User: A methionine at the very start of the chain lies in the binding site of this target, a DUF3109 family protein from Bacteroidota.

Target sequence: MFEIHDILISDDLYERKFLCDLNSCKGACCVEGDSGAPLEEEECSKLEEIFSDVRPYMRPEGIKAVQEQGVFVVDSDNDLVTPLVNNRECAYVYFAKDGGTRCAIESAYKEGKIDWKKPISCELFPVRVTEYPTFTAVNVQFLDICESACSLGKALEIPVYKFLKDPLIKRFGKEWYTEMEKIAGG

Starting design, a 69-residue minibinder: NEVERAVEEIFEELSREGEELGLSPETMEKLRKQLRKARKRTRRMGPAERLRNIYFDLAFAVEALAQRQ

Modelled complex:
Amino acid sequence: MFEIHDILISDDLYERKFLCDLNSCKGACCVEGDSGAPLEEEECSKLEEIFSDVRPYMRPEGIKAVQEQGVFVVDSDNDLVTPLVNNRECAYVYFAKDGGTRCAIESAYKEGKIDWKKPISCELFPVRVTEYPTFTAVNVQFLDICESACSLGKALEIPVYKFLKDPLIKRFGKEWYTEMEKIAGG
Amino acid sequence: NEVERAVEEIFEELSREGEELGLSPETMEKLRKQLRKARKRTRRMGPAERLRNIYFDLAFAVEALAQRQ
């Protein structure tokens, strides 16, 4: 574990390497989890603003979940999260013909309909960020389903911190990321 | 249920360690919240994967808190 200012960082961000394209399994958390994706307050306001542009990419079940619960919900721990379909998958998920999971928000972004890619917690997956009163903890969550989704024909040896460079810069800034590279490398 | 009992034992041990470290009530409540989140997030995992995820999340948090002392 190493520290940059008040951010304590797991060595797994440097030491854990992906054997396959993690993008193909990032949706596993959205399908298998029983809680919505964490949202910042600004992201809740963004979802309200852009929902009409995201709706065309959503499944009917997801649209219904949003109509019944809102574009975001406050859970039993007073956290802001995305709504779920029948307490399982995220309301914004859909399933591509190739069997892959997709985010309707990200699809709208990629087609130029909106200027926001998706919640930062989703961009950071499998990195989890936890705020404590005096510091921030940055850890890597490992899911067996992500390992089983990788095939033997696709070997990528990219450390987590490099694979997630863009969302880490979005969350913590470029100067922080540069210092993280120096400490992880040294 | 063996998984739920094991989760409760993990929380009890971490709470005792938190008290020994002198963690504030606010920090202890944050740890409790992280356990609740981890239990909910892992509910559909198999027993071994679930316990591994809960243990590693909370063990990392306790290690970070100890380092900041």

How do they fit together?

Reply: The binder's third helix lies across a largely nonpolar patch that includes the target's Met1, Leu8 and Phe135. Its second helix and the following loop face the target's acidic Asp34, Asp75, Asp77 and Asp79. All structures and outcomes here are computed predictions, not measurements. Each step is compared with the parent, the best design so far.

User: What happens with the binder replacements K40R and R41I?

Reply: Predicted affinity is lower, so the parent stays. Binder Lys40 rests against target Ser35, and binder Arg41 against target Arg128 despite their like charges. The variant has no reliable pose, so its contacts cannot explain the drop.

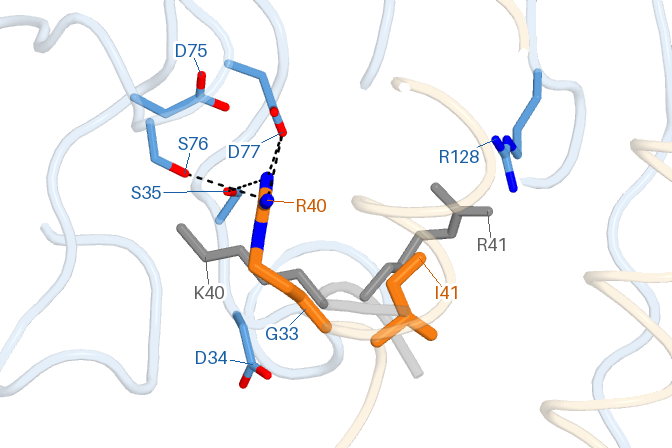
K40R and R41I near target Ser35 and Arg128, with old side chains gray, new ones orange and target residues blue. In every panel, a dashed line is a polar contact in that particular model; some don't hold up in repeat predictions, and the text doesn't count them.

User: And R44V with E49K?

Reply: This variant is predicted to bind much more weakly and is dropped. In the parent, Arg44 forms a salt bridge with target Asp34, and Glu49 hydrogen-bonds to the backbone of target Asp144. Again the new pose is too uncertain to show what goes wrong.

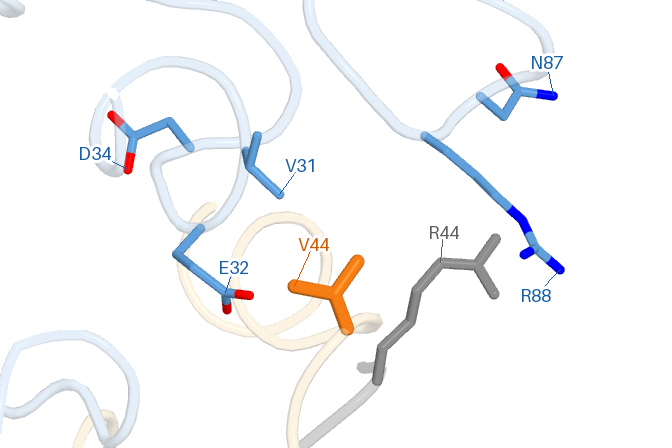
R44V with target Asp34 and Arg88.

User: What about N53I and Q67Y in the third helix?

Reply: Predicted affinity is higher, and this becomes the parent. Binder Asn53's hydrogen bond to the backbone of target Phe142 gives way to Ile53 packing on target Gln141, with a backbone hydrogen bond. Tyr67 keeps the contact with target Met1 and adds Leu8. Better nonpolar coverage may help, but neither replacement is isolated.

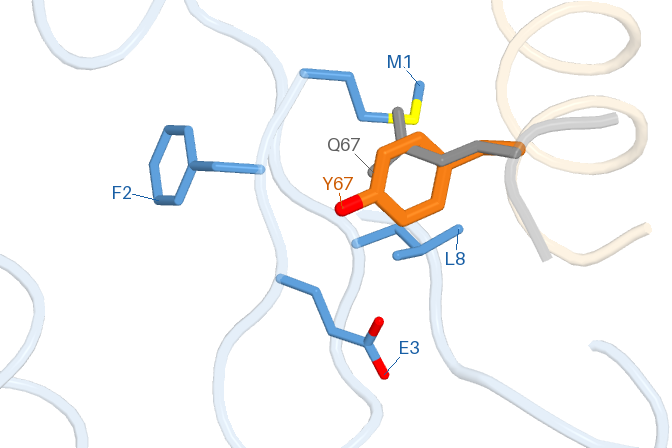
Q67Y with target Met1, Glu3 and Leu8.

User: Next are R41K and R68Q.

Reply: The pair is predicted to bind more weakly and is set aside. Lys41 loses the arginine's hydrogen bond to target Gln141 and only grazes the surface. Gln68 still lies against target Leu8 and Phe135, but being neutral it cannot form the salt bridges to Glu3 and Asp6. Either loss could matter.

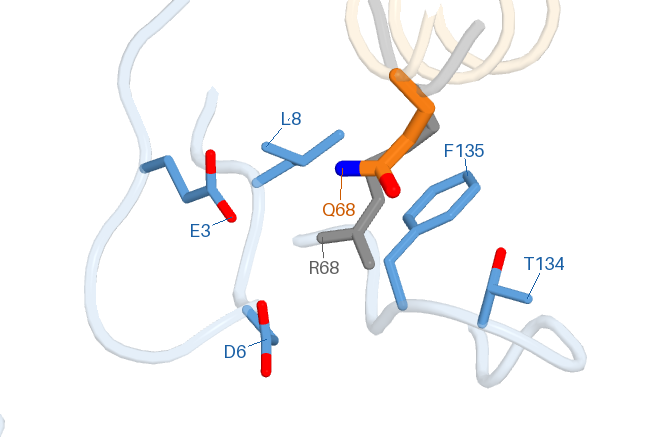
R68Q with target Glu3, Asp6, Leu8 and Phe135.

User: How do D57E and R68K fare?

Reply: Predicted affinity is about the same, so the parent stands. The longer Glu57 makes a salt bridge to target Arg128, where Asp57 only brushes Asn139 and Gln141. Lys68 keeps the bridges to target Glu3 and Asp6 but loses the hydrogen bond to Thr134's backbone, suggesting that this bond is dispensable.

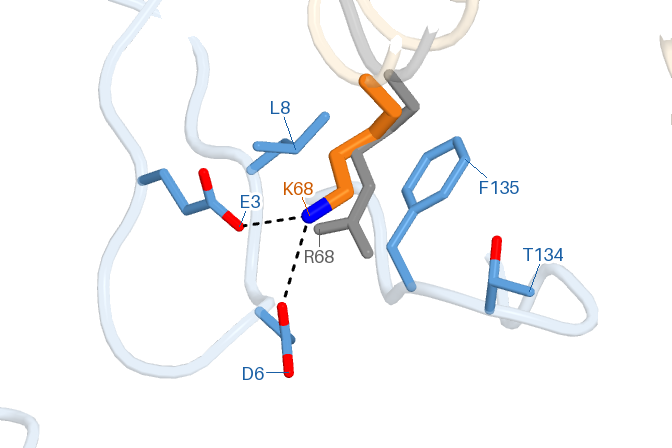
R68K with target Glu3, Asp6 and Thr134.

User: And R68K alongside K37F?

Reply: Predicted affinity is lower, and neither is kept. Binder Lys37 pairs with target Asp75, Asp77 and Asp79, whereas Phe37 leans on Arg128 instead. Lys68 holds its salt bridges as in the previous step, so the likelier cause is a bulky nonpolar ring beside the acidic cluster.

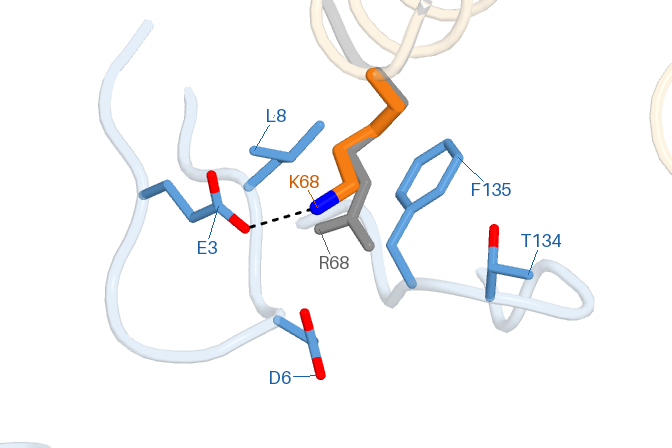
R68K with target Glu3, Asp6, Leu8 and Phe135.

User: What do G18A and A64V do?

Reply: The design is predicted to bind more tightly and takes over as parent. Ala64 touches target Met1 and Phe135, and the branched Val64 also reaches Leu8, Tyr132 and Ala137. Position 18 has no steady target contact before or after, though alanine generally stabilizes a helix relative to glycine. Their shares cannot be separated.

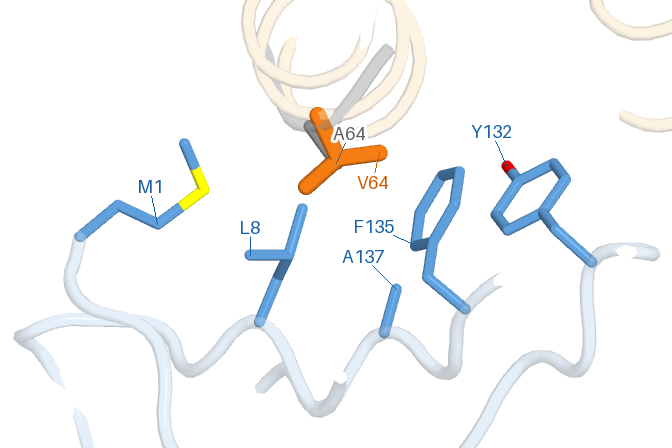
A64V with target Met1, Leu8, Tyr132, Phe135 and Ala137.

User: Then K30E with F56D?

Reply: Predicted affinity is higher, and both are carried forward. Lys30 sits against target Pro133, and Glu30 adds Tyr132. Phe56 just skims target Asn139 and Gln141, while Asp56 makes no lasting contact. These small differences do not really explain the gain.

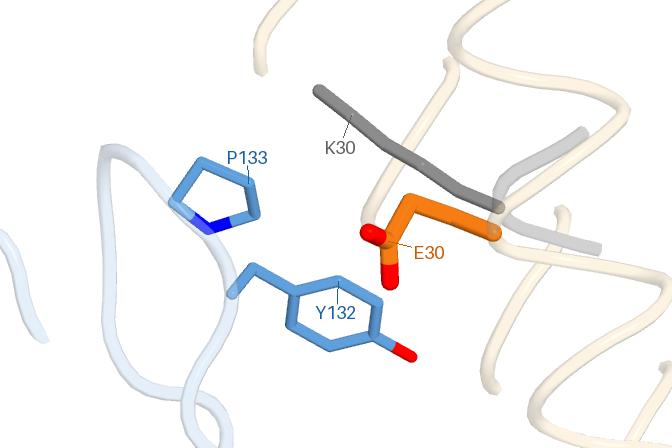
K30E with target Tyr132 and Pro133.

User: What about K40R and E63A?

Reply: Predicted affinity holds level, and the parent remains. Like the lysine, Arg40 forms salt bridges with target Asp75 and Asp77 and a hydrogen bond to Ser76. Ala63 gives up most of the glutamate's contact with target Met1, at little apparent cost.

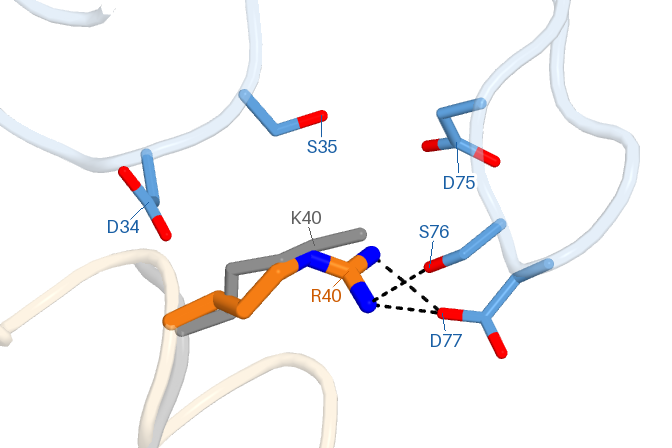
K40R with target Asp75, Ser76 and Asp77.

User: And R36L with I53M?

Reply: Predicted affinity is far lower, so both are discarded. Leu36 cannot make Arg36's salt bridge to target Asp77, and Met53 lies against target Arg128 where Ile53 meets Gln141. The whole pose shifts, and binder Lys37 and Lys40 lose some packing too, so the cause is hard to locate.

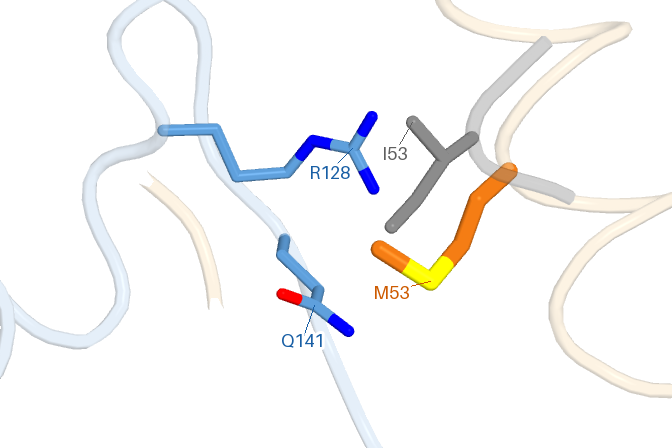
I53M with target Arg128 and Gln141, the old binder laid onto the new pose.

User: How about E30V and Y67A?

Reply: There is little change in predicted affinity, and the parent is retained. Val30 keeps target Tyr132 but lets go of Pro133. Ala67 loses the tyrosine's hydrogen bond to target Glu3 and hardly reaches Met1 or Leu8. So neither the acid at 30 nor the ring at 67 appears essential.

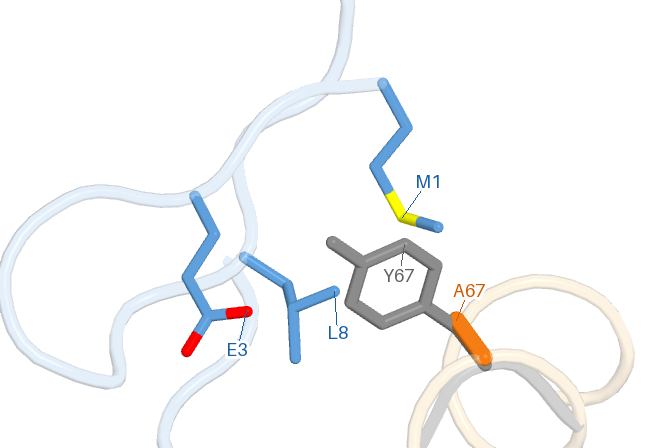
Y67A with target Met1, Glu3 and Leu8.

User: Next, V64S and R68K.

Reply: The variant is predicted to bind about as tightly and is not adopted. Ser64 retains only target Phe135 from the valine's broad footprint. Lys68 bridges to target Glu3 but no longer Asp6. The contacts do not explain this tolerance, which cautions against crediting valine alone for the earlier gain.

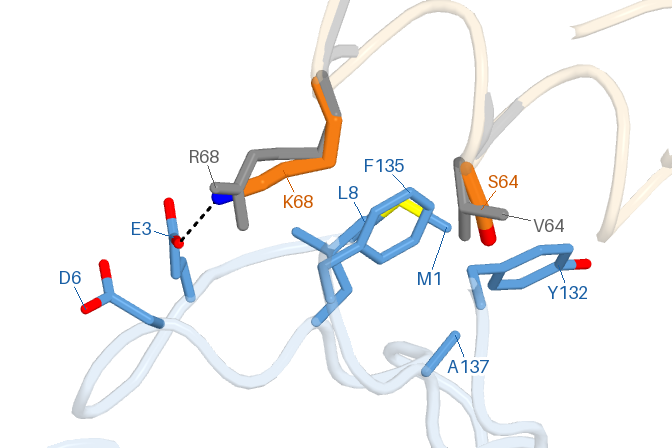
V64S and R68K with target Glu3, Asp6, Leu8 and Phe135.

User: What follows from Q34M and R44Y?

Reply: Predicted affinity is essentially unchanged, as is the parent. Met34 loosens the glutamine's contact with target Tyr132. Tyr44 rests on target Arg88 as Arg44 does, without the like charge. Nearby, gains in salt bridges at binder Lys33 and Lys37 may offset losses at Lys40.

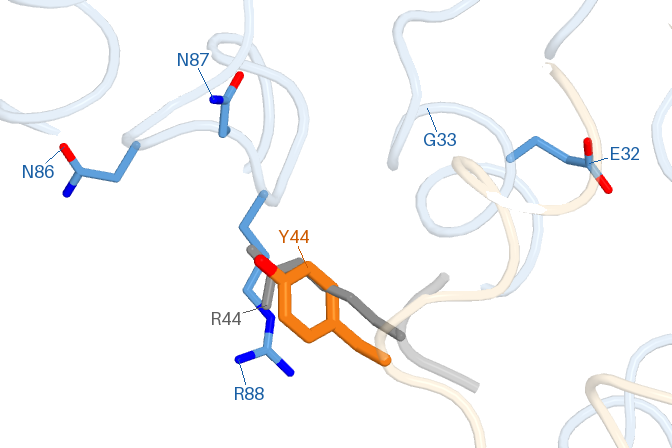
R44Y with target Asn87 and Arg88.

User: And F60I with R68Q?

Reply: The design is predicted to bind far more weakly and goes no further. Binder Phe60 spreads across target Ser10, Ala137, Val138 and Asn139, but Ile60 meets only Asn139. Gln68 again forfeits the salt bridges to target Glu3 and Asp6. Both losses plausibly contribute.

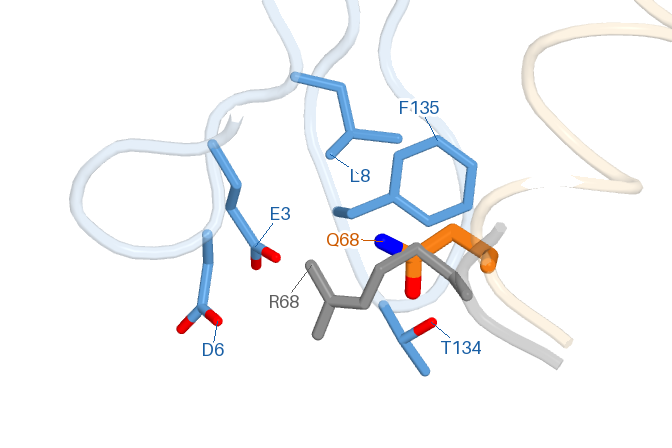
R68Q with target Glu3, Asp6, Leu8 and Phe135.

User: What about R44E and F60L?

Reply: Predicted affinity is much lower, so the parent stays. Glu44 loses touch with the target, including Arg88. Leu60, like isoleucine, keeps only target Asn139, and binder Val64 comes off target Ala137. The repeated pattern suggests that position 60 needs a broad ring, although both of its replacements come with another.

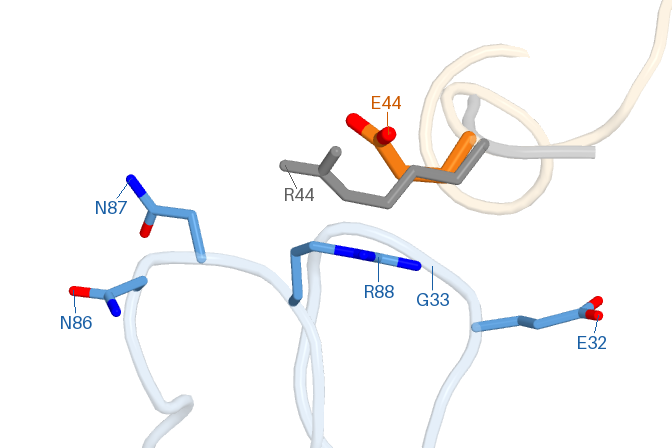
R44E with target Glu32 and Arg88.

User: Then K37Q and E49Q?

Reply: Predicted affinity stays roughly where it is, and neither is kept. Gln37 loses the salt bridge to target Asp79 and most contact with Asp77. Gln49 keeps the backbone hydrogen bond to target Asp144 while removing a like charge. The effects may cancel, or both charges may matter little.

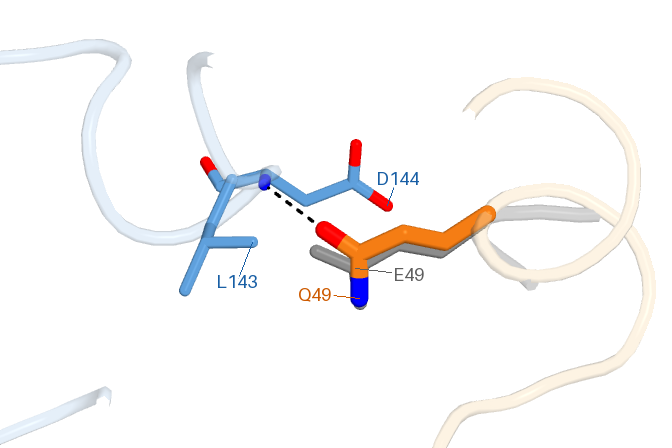
E49Q with target Leu143 and Asp144.

User: And E30D with E63R?

Reply: No clear difference in affinity is predicted, so the parent stands. The shorter Asp30 keeps target Tyr132 but not Pro133, and Arg63 scarcely meets target Met1, where Glu63 rests. Both positions seem permissive.

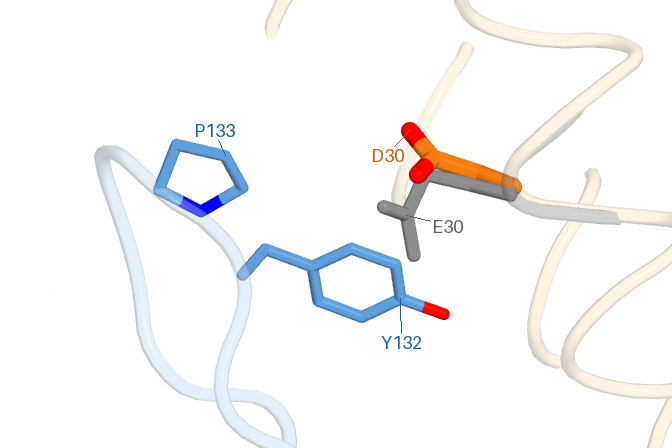
E30D with target Tyr132 and Pro133.

User: Which design is best overall?

Reply: It is the one carrying G18A, K30E, N53I, F56D, A64V and Q67Y. It is predicted to bind much more tightly than the start, with a confidently modelled interface.

Final sequence: NEVERAVEEIFEELSREAEELGLSPETMEELRKQLRKARKRTRRMGPAERLRIIYDDLAFAVEVLAYRQ

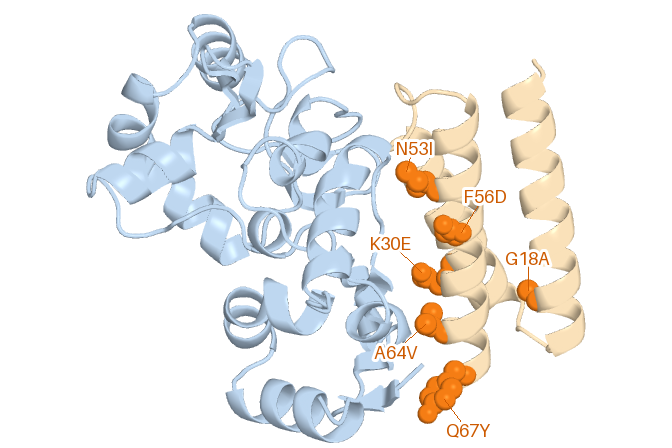
The final complex, target pale blue and binder pale orange, with side chains that differ from the start as orange spheres.

User: So what does this target want from a binder?

Reply: The predictions favor a third helix that covers the target's strands, with an aromatic Phe60 over Ala137, Val138 and Asn139. Binder Val64 and Leu65 extend that packing to target Tyr132 and Phe135, though serine is tolerated at 64. They also favor a long positive side chain at binder position 68, arginine or lysine, reaching toward target Glu3 and Asp6.

The target's acidic cluster around Asp77 suits the binder's Arg36 and lysine or arginine at 40, while 37 accepts lysine or glutamine. Binder Arg41 and Ile53, both at target Gln141, are worth keeping, and position 44 accepts arginine or tyrosine against target Arg88. Binder positions 30, 34, 63 and 67 look more forgiving.

Designs with lower predicted affinity argue against an aliphatic residue at 60, glutamine at 68, leucine at 36 or phenylalanine at 37. The same goes for isoleucine or lysine at 41, valine or glutamate at 44, lysine at 49 and methionine at 53. Because every step pairs two replacements, each preference remains an inference.